Engineer: The target is the protein component of ribonuclease P from Arenimonas: MIGPSTHSYPKSARLRAAPEFQAVFQGGLKHSGVFFRLHFLPNPAGRPRLGMAVPKKAVPLSVARNRIKRVCRERFRLAAVLPSGDYVLVAQRRAATADNSQLRAELTRLLAATAPSGV

The starting design is a 92-residue minibinder: DFKSEIIRVFRENGIDVDESEFEFMVDEKEGTFYVIFRDLGDPDEDDPMEVIVIEGEDYKEIAELLRTGDLSDPAVAEKIAQLIIDYQNGDD

This is the structural model for those sequences.
């Protein structure tokens, strides 16, 4: 079995600055679910990058926040087709009690919604 | 200035932030106020940005202060900062 690479979620695939998050919230396309909201700001010249917002108010337990973040990183890394641009996933309160299967299913649907319509 | 006053109040309440790593955004369509910052006292190795997402009645209160308040008045910034901190801490 081929394991994941040592760079499965490198720093270059992460939103790392507050202005980057602000730009995605300001101008990004929105896709809503029960567990997450996805904001996507296209950047065809760039690469896919992920920022995560798991608010402490929505998900008070750090173990639950870490679980949600790991599932988000997994789905982002494993997505077959991701348009280049900046993605911000905002966890909602119901994510705290969802099982991983439920979280994965919604993330797959939200990430698929960013793909361009067939031409 | 307005952001500096909010950061001052954050620091007085134990949230150590840098001005270059502190932003906020009002999304009027969704009725959502975002606060985005790097919490120097609460590191996250994989995702260093903290985001506070304020909606509902707490959003409406902050949005009204932003719309009607004198943002050059430190008292207005202090009030908004305290509302954000109270929301984050869950003091209802």
């Amino acid at each position: 079995m081929i394991g994941p690479s040592t760079h499965s979620y490198p720093k270059s695939a992460r939103l790392r600055a507050a202005p980057e998050f602000q730009a995605v919230f300001q101008g990004g396309l929105k896709h809503s679910g029960v567990f997450f909201r996805l904001h996507f700001l296209p950047n065809p010249a760039g690469r896919p990058r992920l920022g995560m917002a798991v608010p402490k108010k929505a998900v008070p337990l750090s173990v639950a926040r870490n679980r949600i973040k790991r599932v988000c990183r997994e789905r982002f890394r494993l997505a077959a087709v991701l348009p280049s641009g900046d993605y911000v996933l905002v966890a909602q309160r119901r994510a705290a009690t969802a099982d991983n299967s439920q979280l994965r299913a919604e993330l797959t649907r939200l990430l698929a919604a960013t793909a361009p319509s067939g031409v | 200035d307005f952001k500096s006053e909010i950061i001052r109040v954050f620091r007085e309440n134990g949230i150590d932030v840098d001005e270059s790593e502190f932003e906020f955004m009002v999304d009027e369509k969704e009725g959502t106020f975002y606060v985005i910052f790097r919490d120097l006292g609460d590191p996250d190795e994989d995702d260093p940005m903290e985001v506070i997402v304020i909606e509902g009645e707490d959003y409406k209160e902050i949005a009204e202060l932003l719309r009607t308040g004198d943002l050059s008045d430190p008292a207005v910034a202090e009030k908004i900062a305290q509302l954000i901190i109270d929301y984050q801490n869950g003091d209802d």

How does it sit?

Analyst: Every structure and outcome here is a computed prediction, with no binding measurements behind it. The binder's strands and a loop lie against the target's Ala18, Phe21, Gln22 and Phe25. Around them, acidic binder residues pair with target lysines and arginines.

Engineer: What about glutamine in place of binder Glu21, which grazes target Arg16 and Ala18?

Analyst: A predicted gain, making this the best design so far. Gln21 rests on target Ala17 and hydrogen bonds to the Ala18 backbone. Its amide can donate a hydrogen bond, unlike a carboxylate, which may explain the benefit.

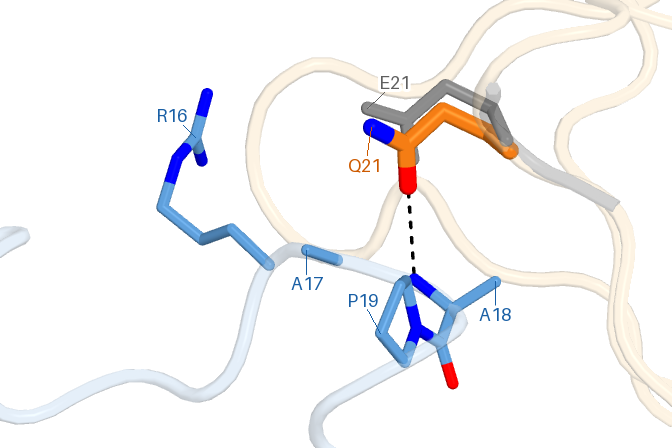
Glutamine replacing Glu21 beside target Arg16 to Pro19, with the old side chain gray, the new orange and target residues blue. Each close-up shows one of several predicted models, with close polar atoms joined by dashes; the text goes by what most predictions agree on, which may be fewer bonds.

Engineer: Building on that, valine in place of Ile36 and lysine in place of Val51? Both originals contact target Phe21 and Phe25.

Analyst: The predicted loss is large, and no reliable pose emerges. Burying a charge against aromatic rings is probably costly, though shortening Ile36 could contribute.

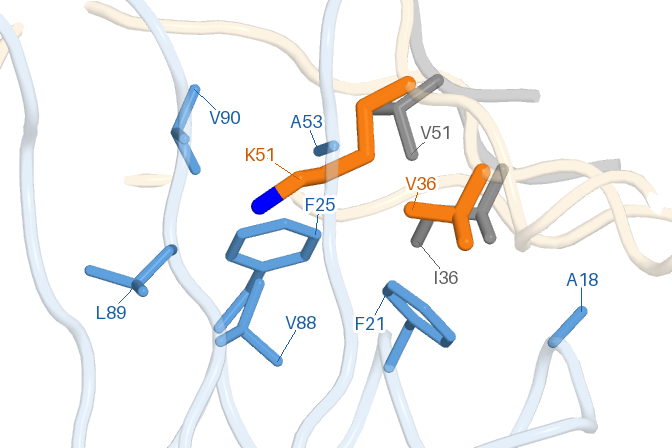
Lys51 and Val36 overlaid on the earlier pose, near target Phe21, Phe25 and Ala53.

Engineer: Threonine in place of Asp47, which pairs with target Lys69, and methionine in place of Tyr87, which lies against target Lys57?

Analyst: That gives a predicted loss. Thr47 touches target Met52 and hydrogen bonds to Lys69, while Met87 keeps only a backbone bond to Lys57. The missing charge or the missing ring could be responsible.

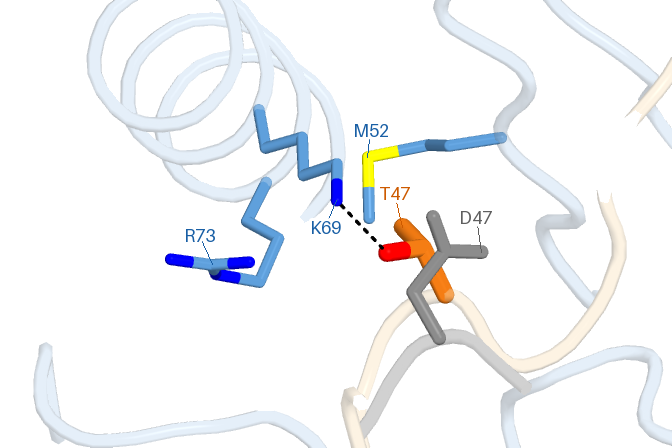
Threonine replacing Asp47, with target Met52, Lys69 and Arg73.

Engineer: Leucine in place of Phe33, which has no stable target contact, and isoleucine in place of Met49, which touches target Ala17, Ala18 and Phe21?

Analyst: Both carry forward on a predicted gain. Ile49 also reaches target Arg16, and binder Asp47 switches from Lys69 to Arg73. The branched side chain may fit better, though Leu33, still without a contact, could matter indirectly.

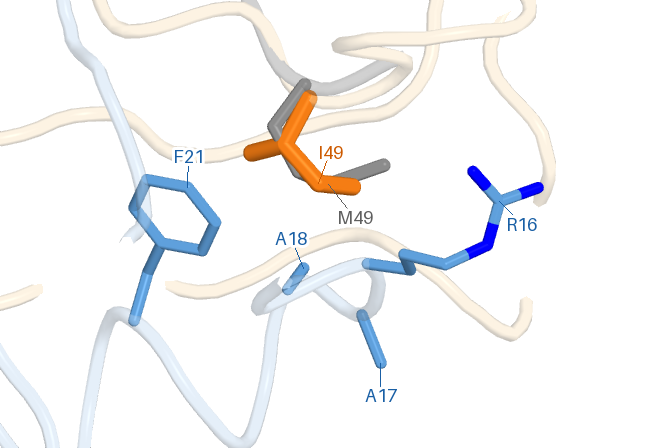
Isoleucine replacing Met49, with target Arg16, Ala17, Ala18 and Phe21.

Engineer: Suppose methionine returns in place of Ile49, with glutamate in place of Asp92, which pairs with target Lys57?

Analyst: A loss is predicted. Glu92 keeps the salt bridge, while Met49 lets go of target Arg16. That points toward isoleucine being preferable, without isolating it.

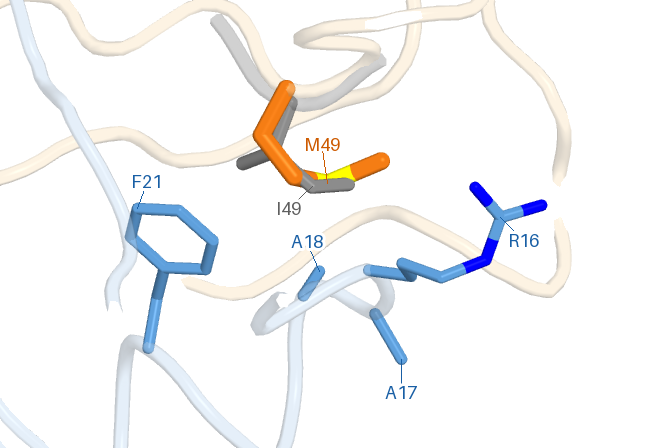
Methionine replacing Ile49, with target Arg16, Ala17, Ala18 and Phe21.

Engineer: Arginine in place of Glu23, which lies over target Ala18, Pro19 and Gln22?

Analyst: The prediction is essentially unchanged, so Glu23 stays. Arginine keeps those contacts and adds a hydrogen bond to Gln22. Packing seems to matter more here than charge.

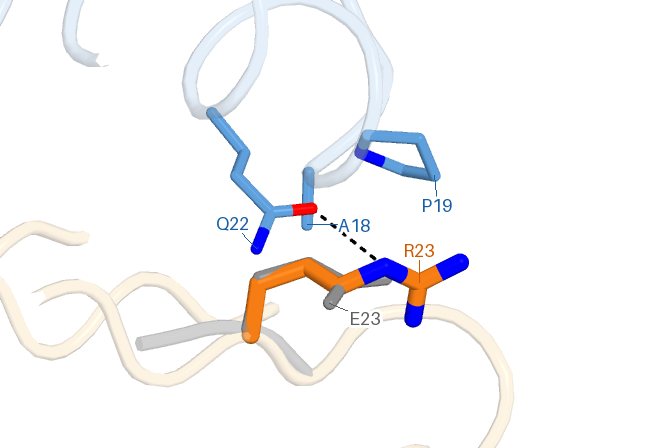
Arginine replacing Glu23, with target Ala18, Pro19 and Gln22.

Engineer: Glycine in place of Asp27, the partner of target Lys30?

Analyst: No appreciable change is predicted, and Asp27 remains. The salt bridge disappears, so it probably contributes little, as is common where water competes for charges.

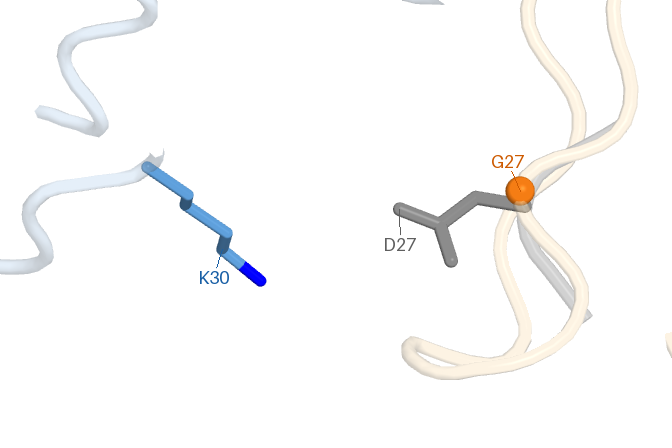
Glycine replacing Asp27, with target Lys30.

Engineer: Glutamate in place of Asp46, which pairs with target Arg14?

Analyst: This candidate comes out about level and isn't kept. Glu46 pairs with target Arg73 instead, apparently an even trade.

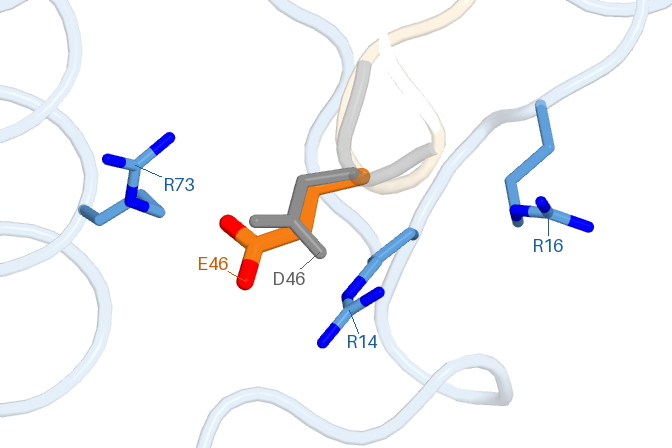
Glutamate replacing Asp46, with target Arg14, Arg16 and Arg73.

Engineer: Alanine in place of Ile49, which spans target Arg16 to Ala18 and Phe21, and arginine in place of Glu50, which pairs with target Lys56?

Analyst: Together they bring a large predicted loss. Ala49 reaches only Phe21, and Arg50 finds no steady partner. Reduced packing and reversed charge may both hurt.

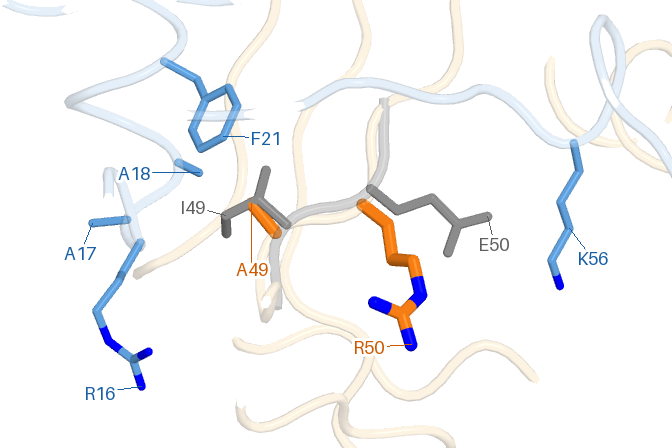
Ala49 and Arg50, with target Arg16 to Ala18, Phe21 and Lys56.

Engineer: Leucine in place of Asp47, now touching target Lys69 and paired with Arg73, and serine in place of Pro48, which rests on target Arg16?

Analyst: The result is a predicted loss. Leu47 still touches Lys69 but cannot form a salt bridge, and Ser48 loses contact. Binder Asp44 and Glu50 also lose their salt bridges, suggesting the loop is disturbed.

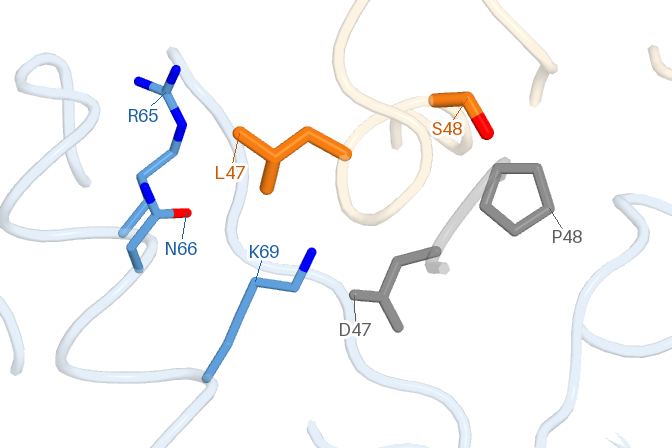
Leu47 and Ser48 near target Arg65, Asn66 and Lys69, with the old binder overlaid on the new pose.

Engineer: Glutamine in place of that same Pro48, with leucine in place of Ile49?

Analyst: This is a predicted loss. Leu49 keeps isoleucine's partners, but Gln48 turns to target Lys69, and binder Glu45 loses its backbone bond to Arg16. Proline may hold the loop in shape, although leucine's fit could also differ.

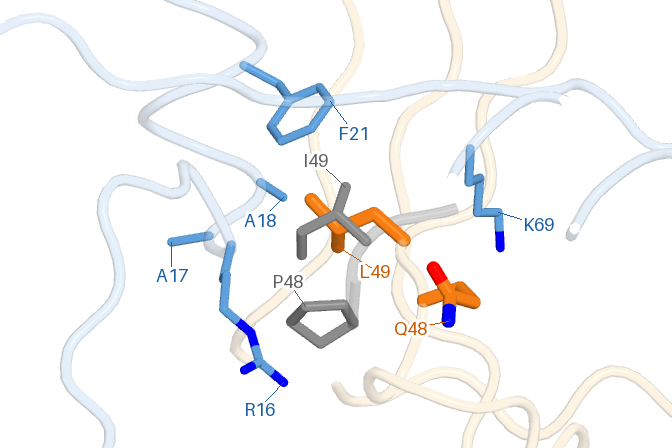
Leu49 and Gln48, with target Arg16 to Ala18, Phe21 and Lys69.

Engineer: Methionine in place of Phe24, which brushes target Gln22, and alanine in place of Met25, which contacts target Phe25 and Gln26?

Analyst: A predicted gain makes this the best design so far. Met24 forms a backbone hydrogen bond to Gln22, binder Glu23 also bonds to Gln22, and Ala25 makes only light contact. The strand may settle better, but neither substitution can be credited alone.

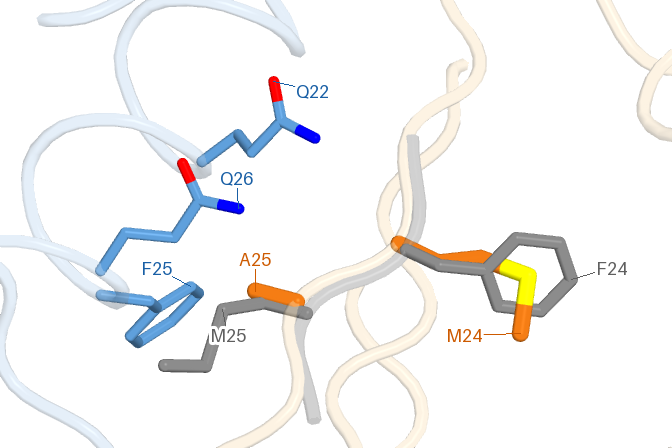
Ala25 and Met24, with target Gln22, Phe25 and Gln26.

Engineer: Leucine in place of Gln21, which bonds to the target's Ala18 backbone, and arginine in place of Asp46, the partner of target Arg14?

Analyst: Here the predicted loss is large. Leu21 touches Ala17 but loses the hydrogen bond, and Arg46 sits close to target Arg14 and Arg73, where repulsion is likely.

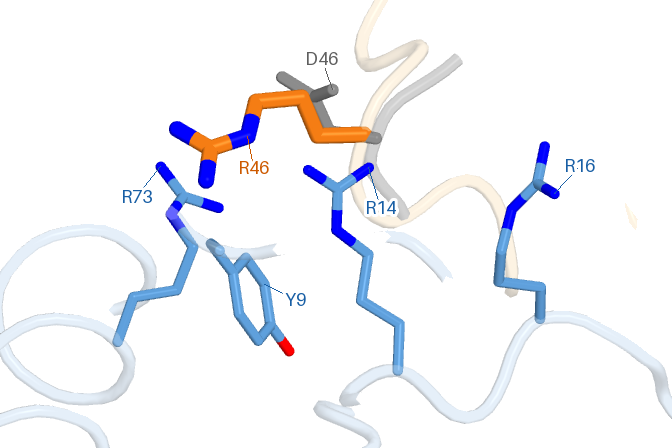
Arginine replacing Asp46, with target Tyr9, Arg14, Arg16 and Arg73.

Engineer: Alanine in place of Thr32, which hydrogen bonds to target Arg37, and tryptophan in place of Asp44, which pairs with target Lys69?

Analyst: They produce a predicted loss. Both interactions vanish, and Trp44 only skims target Ser62 and Asn66, so its bulk seems to offer little in return.

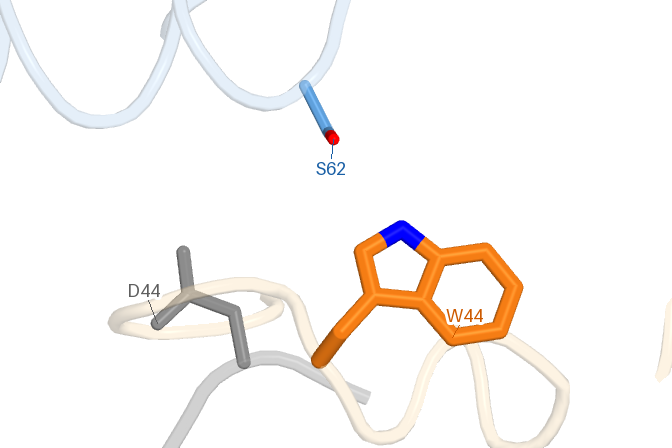
Tryptophan replacing Asp44 near target Ser62, with the old binder overlaid on the new pose.

Engineer: Histidine in place of Asp46, beside target Arg14, and aspartate in place of Ile49, on the patch around target Phe21?

Analyst: A large predicted loss follows, and the pose shifts. His46 moves to target Arg16, while Asp49 leaves the patch for Lys56. A charge is probably a poor replacement for that nonpolar packing.

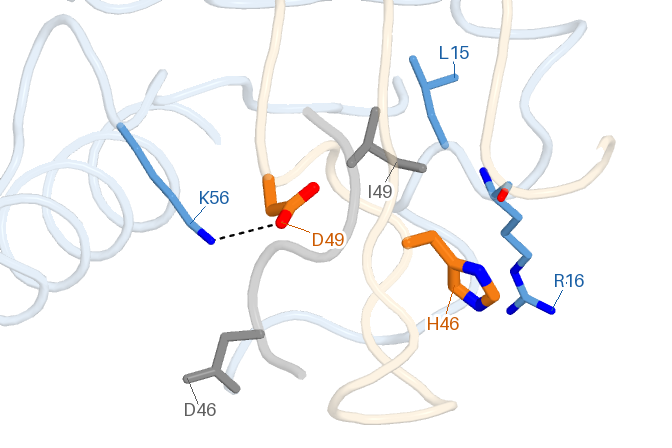
Asp49 and His46 near target Leu15, Arg16 and Lys56, with the old binder overlaid on the new pose.

Engineer: Lysine in place of Gln21, at target Ala17 and Ala18, and phenylalanine in place of Tyr34, which lies on target Phe25 and bonds to His39?

Analyst: The pair gives a large predicted loss. Lys21 scarcely reaches Ala18, and Phe34 keeps its packing but has no hydroxyl for His39. Either missing hydrogen bond could matter.

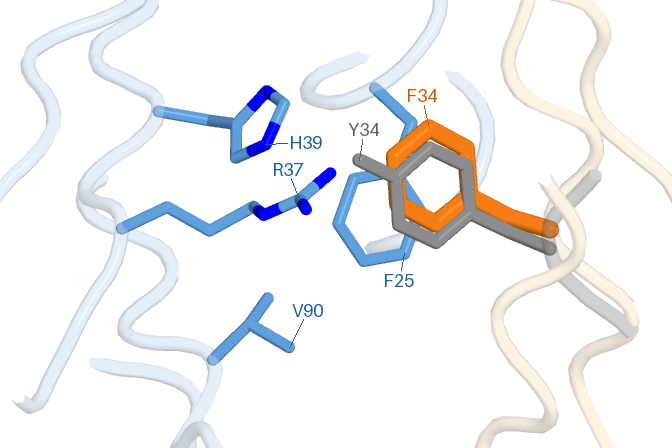
Phenylalanine replacing Tyr34, with target Phe25, Arg37, His39 and Val90.

Engineer: Glycine in place of Asp39, which grazes target Lys56, and proline in place of Ile49, with its packing from target Arg16 to Phe21?

Analyst: That is a predicted loss. Gly39 has no lasting contact, Pro49 touches only Phe21, and binder Asp42 and Asp44 lose their salt bridges. The loop's shape may have changed.

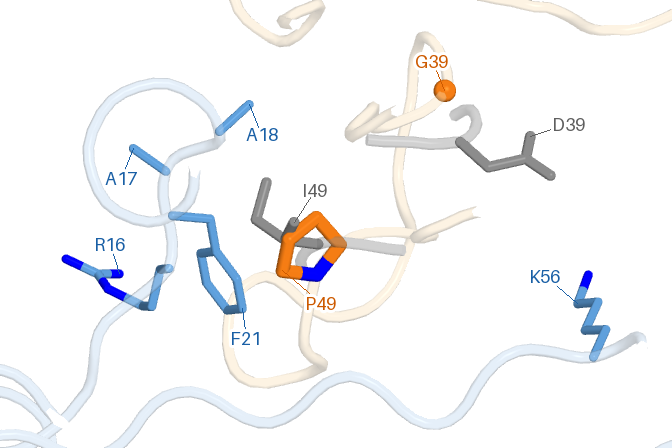
Pro49 and Gly39, with target Arg16 to Ala18, Phe21 and Lys56.

Engineer: Which design is best overall?

Analyst: The one carrying Gln21, Met24, Ala25, Leu33 and Ile49, a large predicted gain over the start, with a confidently modelled interface: DFKSEIIRVFRENGIDVDESQFEMAVDEKEGTLYVIFRDLGDPDEDDPIEVIVIEGEDYKEIAELLRTGDLSDPAVAEKIAQLIIDYQNGDD

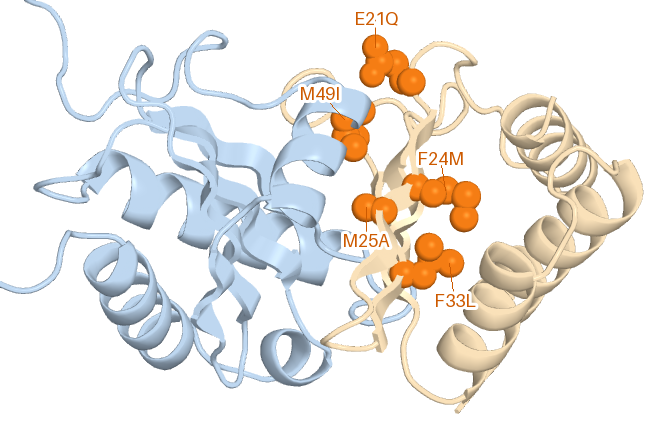
The final complex, target pale blue and binder pale orange, with side chains that differ from the start as orange spheres.

Engineer: What does this target want from a binder?

Analyst: The predictions favor nonpolar packing over target Ala18, Phe21 and Phe25, supplied by binder Ile36, Ile49 and Val51. They favor hydrogen bonds around that patch: Gln21 to the target's Ala18 backbone, the backbone at binder position 24 to Gln22, and Tyr34 to His39. Binder positions 44, 46, 47 and 50 appear to suit acidic residues, facing target Lys69, Arg14, Arg73 and Lys56, with Pro48 among them. Positions 23 and 27 look tolerant.

Most substitutions came in pairs, so individual blame is uncertain. Still, the predictions argue against charges at binder positions 49 and 51, small side chains at 49, and positive residues facing the target's arginines and lysines.